Student: The target is a LysR family transcriptional regulator.

Target sequence: MDKNQKQKIISFMKELLNSNEKLDCGSAFKIAKKFNVDIEKIGQLANENNIKIDNCELGQFGHLDFEKAKIEVLKSIEPSLDQKRRIFCQDARDIAKEGCGLKSMRSALKAYKIDVKYCKLGCFKEKKGKKFIVRTKTWIENADGDLLFGKGKTELLELIGQTGSLLHASKLMGINYKKAWMHLQILQKNSQEILVSTRQGRSKQSGTKLTPRAIELMENYSILQKDIEEYANKRFKELFLKEKK

Starting binder: DDDLTPFERQLLAQLENALRYLEENGATAEDYEQFLDHAEYMIENYPNIAREVRRIARRLRRRFGLD

Structure prediction before any mutation:
Amino acid sequence: MDKNQKQKIISFMKELLNSNEKLDCGSAFKIAKKFNVDIEKIGQLANENNIKIDNCELGQFGHLDFEKAKIEVLKSIEPSLDQKRRIFCQDARDIAKEGCGLKSMRSALKAYKIDVKYCKLGCFKEKKGKKFIVRTKTWIENADGDLLFGKGKTELLELIGQTGSLLHASKLMGINYKKAWMHLQILQKNSQEILVSTRQGRSKQSGTKLTPRAIELMENYSILQKDIEEYANKRFKELFLKEKK
Amino acid sequence: DDDLTPFERQLLAQLENALRYLEENGATAEDYEQFLDHAEYMIENYPNIAREVRRIARRLRRRFGLD
Repeated sequence: MDKNQKQKIISFMKELLNSNEKLDCGSAFKIAKKFNVDIEKIGQLANENNIKIDNCELGQFGHLDFEKAKIEVLKSIEPSLDQKRRIFCQDARDIAKEGCGLKSMRSALKAYKIDVKYCKLGCFKEKKGKKFIVRTKTWIENADGDLLFGKGKTELLELIGQTGSLLHASKLMGINYKKAWMHLQILQKNSQEILVSTRQGRSKQSGTKLTPRAIELMENYSILQKDIEEYANKRFKELFLKEKK
Repeated sequence: DDDLTPFERQLLAQLENALRYLEENGATAEDYEQFLDHAEYMIENYPNIAREVRRIARRLRRRFGLD
């Protein structure tokens, strides 16, 4: 890529900056297509000129909207997942282009907690590019100290409800089927609750379903975790990032 | 079987559901190994359903040709 082409690309980037003076991810891909250059070179040029990327089309950062996640999109992603439930940005984009579209793809990635790796624009290789964040763990025990609910157990039940299959849910979580099964049995034993019901056959009623009690507990746990995370984020900003009220 | 508890019936139904998933979506070598490992655990820990679990495992072997 010669010096004149680089200057033309840089000028075009600056024309396409959004209201936050950043280059939208989608705009970067349009530039790459317009000038017939690899997207990695667009990312490199943006970095060299202190142009930040915004609004990841796969929803990893920015403010693009989401829609209700679709299980068909998740099934299309599964062959491309690594052992840590991550997908290459390009693979996700290719799958979206061939079928569901980018909005559906980013919605599925978020809802099914699939991480994107190796951003070709250089925004992240695994989740770098953020300063400091706070994380919390919340779990519920009975009076004897037995674990009843935690983030992993809530996710398992959610995926069972969405897929109708413990095996499918375990594959989506990247855990061994036997381990997922044992977690479910332990959860039901320790909570003294029936949380799933499985019916054999080929009818619409066949498969594994969450019981009404499981749905209630999951909803309540989700609300609790959301409230704790919101408070933790607020306090983290007050205590670690700014000292002024 | 008429002697099975509701819990034991659920265990069998869950294993049947897993087999159905593999029948509909295919099985990798890893899927096959994990299924059989789980079946063996169930045979060892739930003797009252062991016969039925063995039948289910045999169906997996016939379907995927890994006898």

All structures and changes in binding here come from computation, not measurement. What happens in the first trial, with the binder substitution N17->K?

Tutor: It gives a predicted loss, so the starting design remains the parent. N17, on the binder's first helix, only grazes the target's G164, S165, T198, G207 and T208. With lysine, the binder cannot be placed reliably. A charge may be unwelcome beside these uncharged residues.

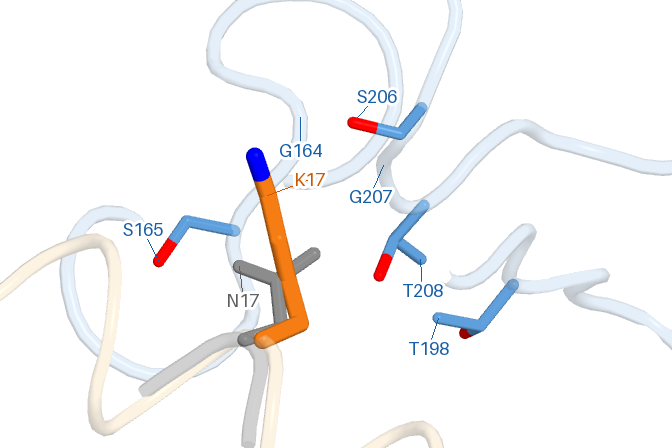
N17->K near target G164, T198 and G207, with the old side chain gray, the new one orange and target residues blue. Throughout, dashed lines are the polar contacts of just the one model drawn; a bond that most other predictions lack is treated as absent in the text.

Student: What about M42->L, on the second helix?

Tutor: That is a large predicted gain, and this variant becomes the parent. M42 has no consistent contact with the target, whereas leucine rests against target W181. The binder's A13 also picks up packing with target Q200, and its D37 with target K178. Leucine is branched and less flexible than methionine, so it probably offers the tryptophan ring a steadier hydrophobic surface.

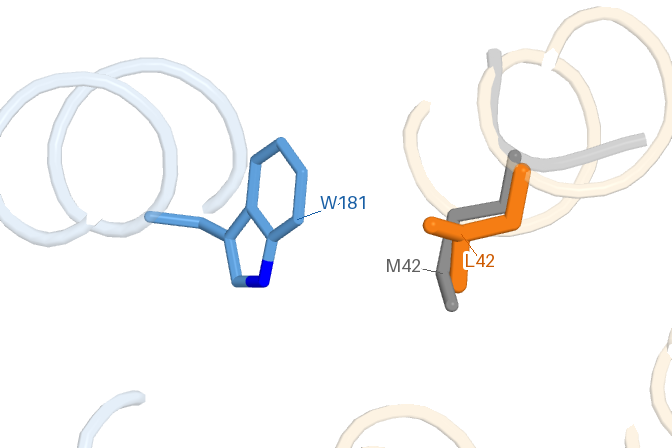
M42->L beside target W181.

Student: How does A18->V fare on the first helix?

Tutor: It comes out far behind in the prediction. Alanine nestles against target L167 and Y177, while valine keeps only Y177. Packing also disappears between binder H38 and target K178, and between binder Y46 and target W181. The space seems too tight for valine's extra methyl groups, so A18 stays.

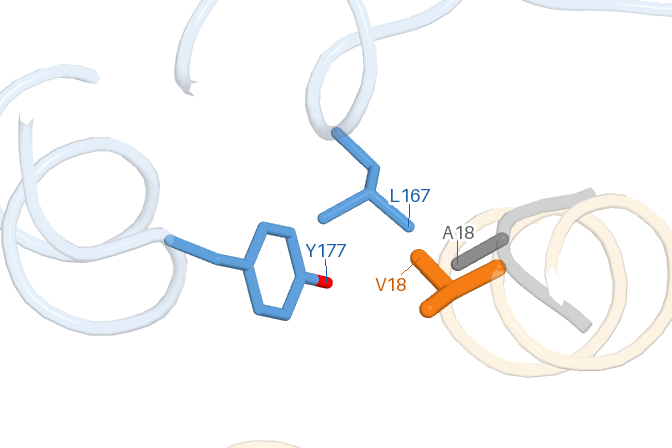
A18->V with target L167 and Y177.

Student: And N17->D?

Tutor: It is expected to hurt. In this parent, N17 lies against target G207. Aspartate meets target T198 instead, while the binder's Q10 loses its packing with T198 and its D37 with target K178. Aspartate is about the size of asparagine, so together with lysine it suggests that charge of either sign suits this spot poorly.

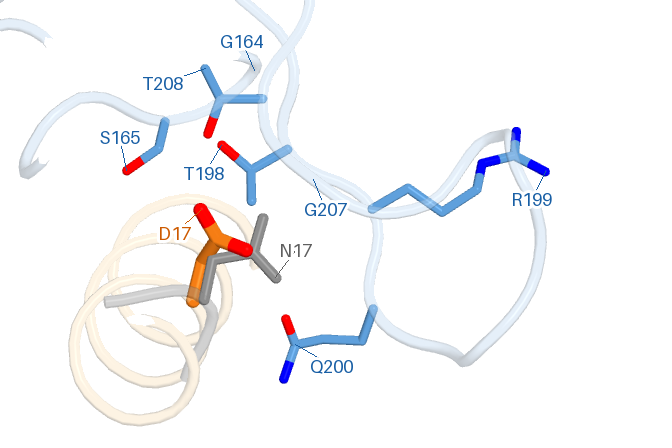
N17->D among target G164, T198 and G207.

Student: What does D31->R do on the second helix?

Tutor: It brings a large predicted loss. D31 forms a salt bridge with target K171, and the arginine variant has no dependable bound arrangement. The likely cause is that an attraction gives way to repulsion between positive side chains.

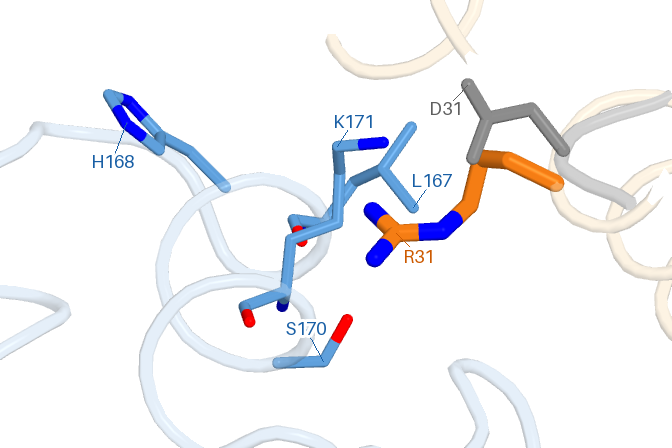
D31->R near target H168 and K171, with the variant laid onto the parent's pose.

Student: How about D31->K?

Tutor: This also falls far behind the parent in the prediction. Where aspartate pairs with target K171, lysine leaves the binder's placement uncertain. Similar results from differently shaped positive residues point toward charge as the problem, and D31 is kept.

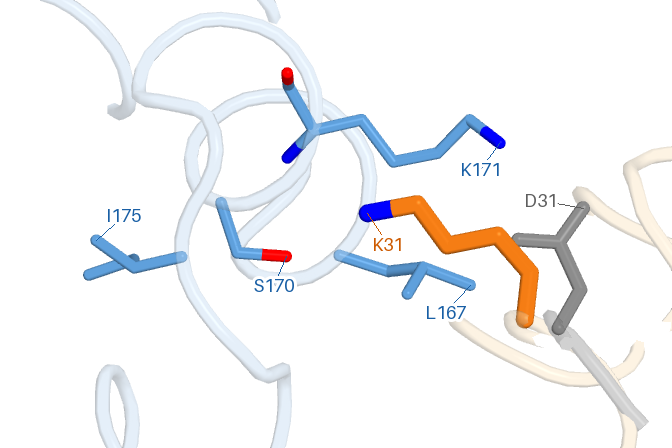
D31->K near target S170 and K171, with the variant superimposed on the parent's pose.

Student: Back on the first helix, what comes of Y21->R?

Tutor: It is expected to hurt badly. The tyrosine lies across target L167, H168 and K171, but no trustworthy complex emerges with arginine. Presumably the broad ring supplies packing that a flexible chain cannot, and a positive charge near K171 may add to the cost.

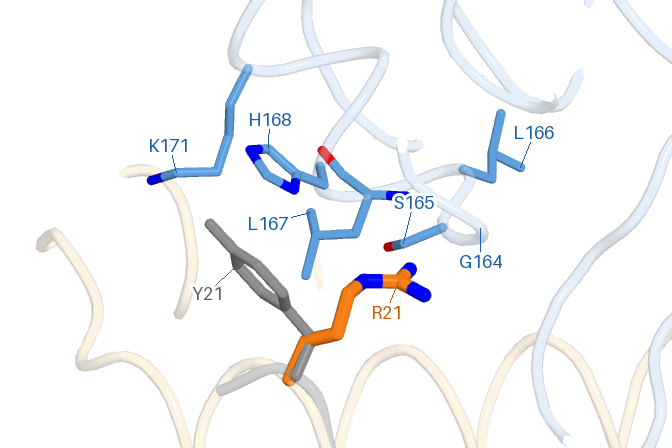
Y21->R by target L167, H168 and K171, with the variant overlaid on the parent's pose.

Student: What is the result of Q10->N?

Tutor: A large predicted loss. From the first helix, Q10 reaches a target strand, touching S197 and T198 and hydrogen bonding to the T198 backbone. Asparagine keeps the amide but is one carbon shorter, so it may not span the gap. That is an inference, since the variant's position on the target is unresolved.

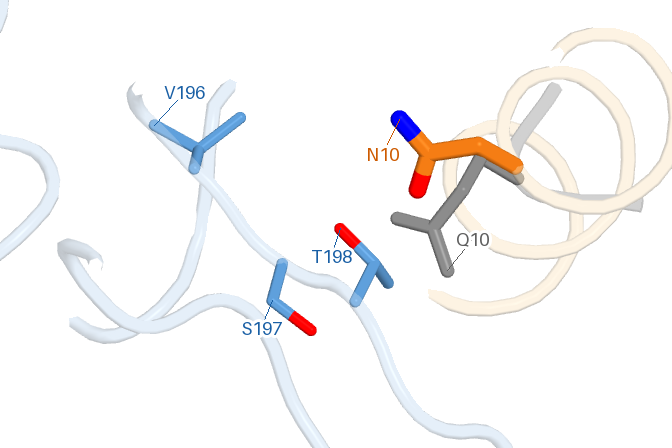
Q10->N alongside target V196, S197 and T198.

Student: And next door, L11->I?

Tutor: Isoleucine comes out ahead in the prediction and joins L42 in the parent. Both the old and new side chains sit against target W181, so the contacts do not explain the difference. Branching closer to the backbone might fit the ring more snugly.

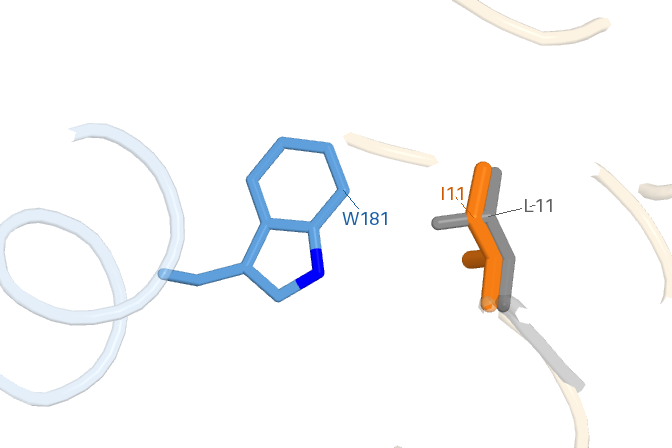
L11->I next to target W181.

Student: How does E16->N compare with that parent?

Tutor: The prediction is essentially unchanged, and E16 stays. On the first helix, glutamate just brushes target Q200, while asparagine packs against it and makes a hydrogen bond. Meanwhile, binder N17 loses its packing with target G207. These changes may cancel, or the new bond may be worth little more than one to water.

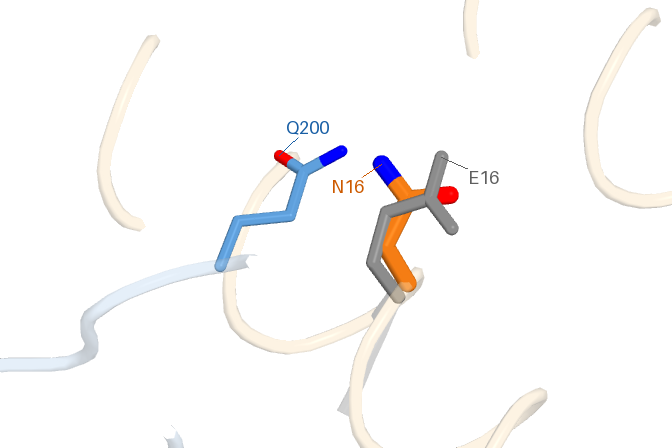
E16->N with target Q200.

Student: What happens with Y21->A?

Tutor: The predicted loss is large. In this parent, tyrosine covers target L167 and H168, and cutting it back to a methyl group leaves no convincing bound structure. Alanine adds no charge, so the missing ring is the simplest explanation for both this result and the arginine one.

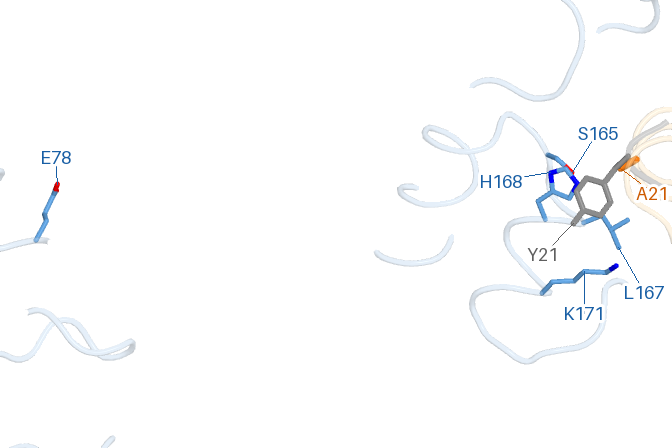
Y21->A near target L167, H168 and K171.

Student: What about Q14->E, in the middle of the first helix?

Tutor: It is expected to help, and the parent now carries it along with I11 and L42. Glutamine hydrogen bonds to target W181 and touches T198. Glutamate keeps T198, gives up the W181 bond, and settles against target L166 and Y177, hydrogen bonding to the latter. A carboxylate is a strong acceptor, which plausibly suits the tyrosine hydroxyl.

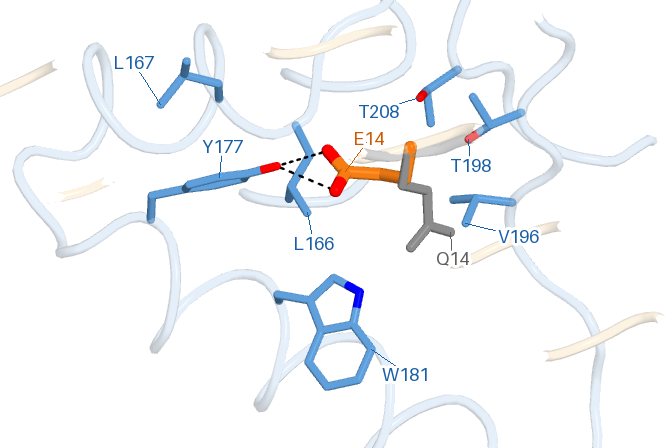
Q14->E among target L166, Y177, W181 and T198.

Student: Where does N17->W land?

Tutor: About level with the parent in the prediction, so N17 remains. Here asparagine hydrogen bonds to the target's G164 backbone and T208, and lies against T198 and G207. Tryptophan keeps all but the T208 bond and adds packing with target S165 and S206. Elsewhere, binder F35 meets target Y177, while binder A13 leaves target Q200. Position 17 seems to tolerate bulk better than charge, although its substitutions come from different parents.

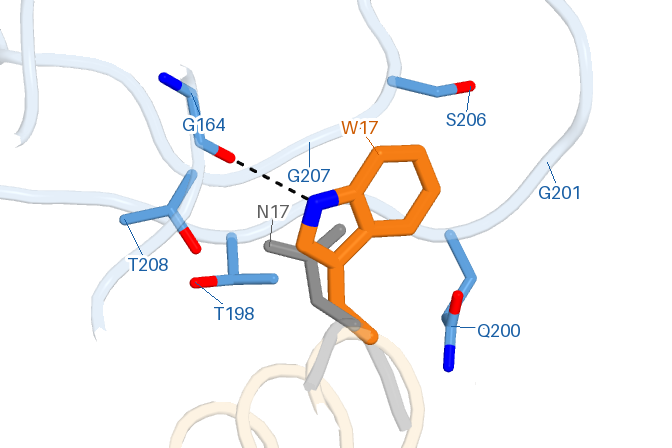
N17->W amid target G164, T198, S206 and G207.

Student: And L15->E, also on the first helix?

Tutor: That comes out behind in the prediction. Leucine makes only glancing contact with target Y177, and glutamate hydrogen bonds to it. However, binder E14 loses both its bond and its packing with Y177, bonding instead to the target's T198, T208 and L166 backbone. Binder A13 also loses target Q200. The adjacent glutamates may repel each other or compete for the tyrosine, so extra hydrogen bonds need not add up to a benefit.

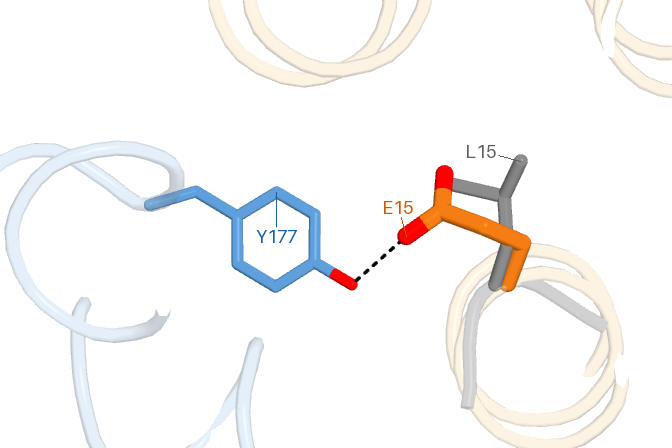
L15->E beside target Y177.

Student: How does H38->Q do on the second helix?

Tutor: It is expected to hurt a great deal. Glutamine touches target Y177, K178 and W181 just as histidine does, so the local contacts do not account for it. Farther away, binder F7 loses target W181. Binder Q10 trades its bond to the target's T198 backbone for bonds to Q188 and the V196 backbone, and binder E14 switches its bond from target Y177 to T208. Perhaps the rigid histidine ring helps keep the whole binder seated.

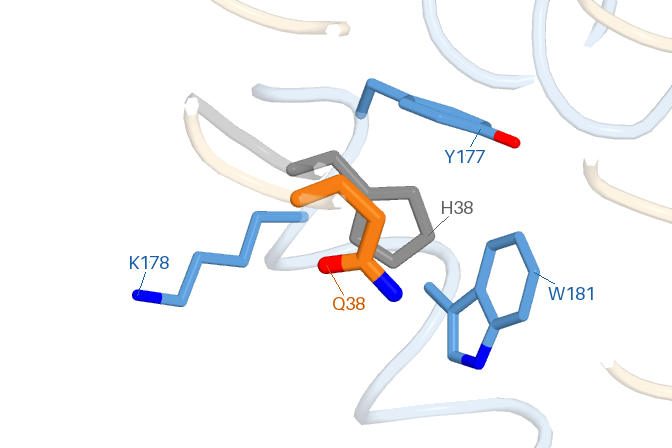
H38->Q with target Y177, K178 and W181.

Student: What does F7->Y change, early in the first helix?

Tutor: The prediction is roughly a tie, so the parent keeps F7. Phenylalanine leans on target W181 and Q185. Tyrosine keeps Q185 and adds a hydrogen bond to it, but loses W181, while binder E14 loses its packing with target T198. The hydroxyl's bond appears to do no more than offset the lost packing.

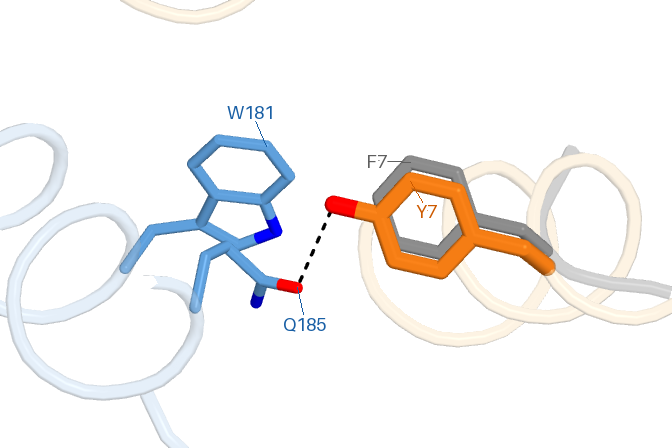
F7->Y near target W181 and Q185.

Student: Which design is best overall?

Tutor: The one carrying L11->I + Q14->E + M42->L, a large predicted gain over the start, with a confidently modelled interface.

Its sequence: DDDLTPFERQILAELENALRYLEENGATAEDYEQFLDHAEYLIENYPNIAREVRRIARRLRRRFGLD

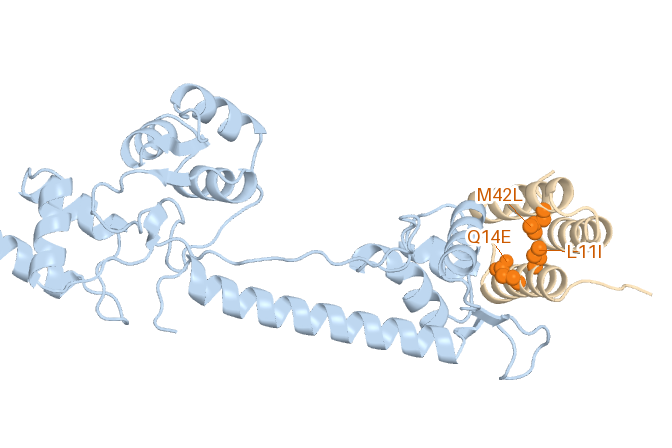
The whole final complex, with the target pale blue, the binder pale orange and the side chains that differ from the start as orange spheres.

Student: What does this target want from a binder?

Tutor: The predictions favor close hydrophobic packing around target W181, with isoleucine at binder position 11 and leucine at 42. The binder's F7, Y41 and Y46 also line that ring. Around target Y177, they favor histidine at 38, glutamate as a hydrogen bond acceptor at 14, and a small alanine at 18. They also favor an aromatic ring at 21 over target L167 and H168, a negative charge at 31 facing target K171, and glutamine's reach at 10 to the target's T198 backbone.

Binder positions 7, 16 and 17 appear more forgiving, each accepting an uncharged replacement. The predictions argue against a positive charge at 31, either charge at 17, glutamate at 15 beside E14, added bulk at 18, a shorter side chain at 10, and removing the rings at 21 and 38.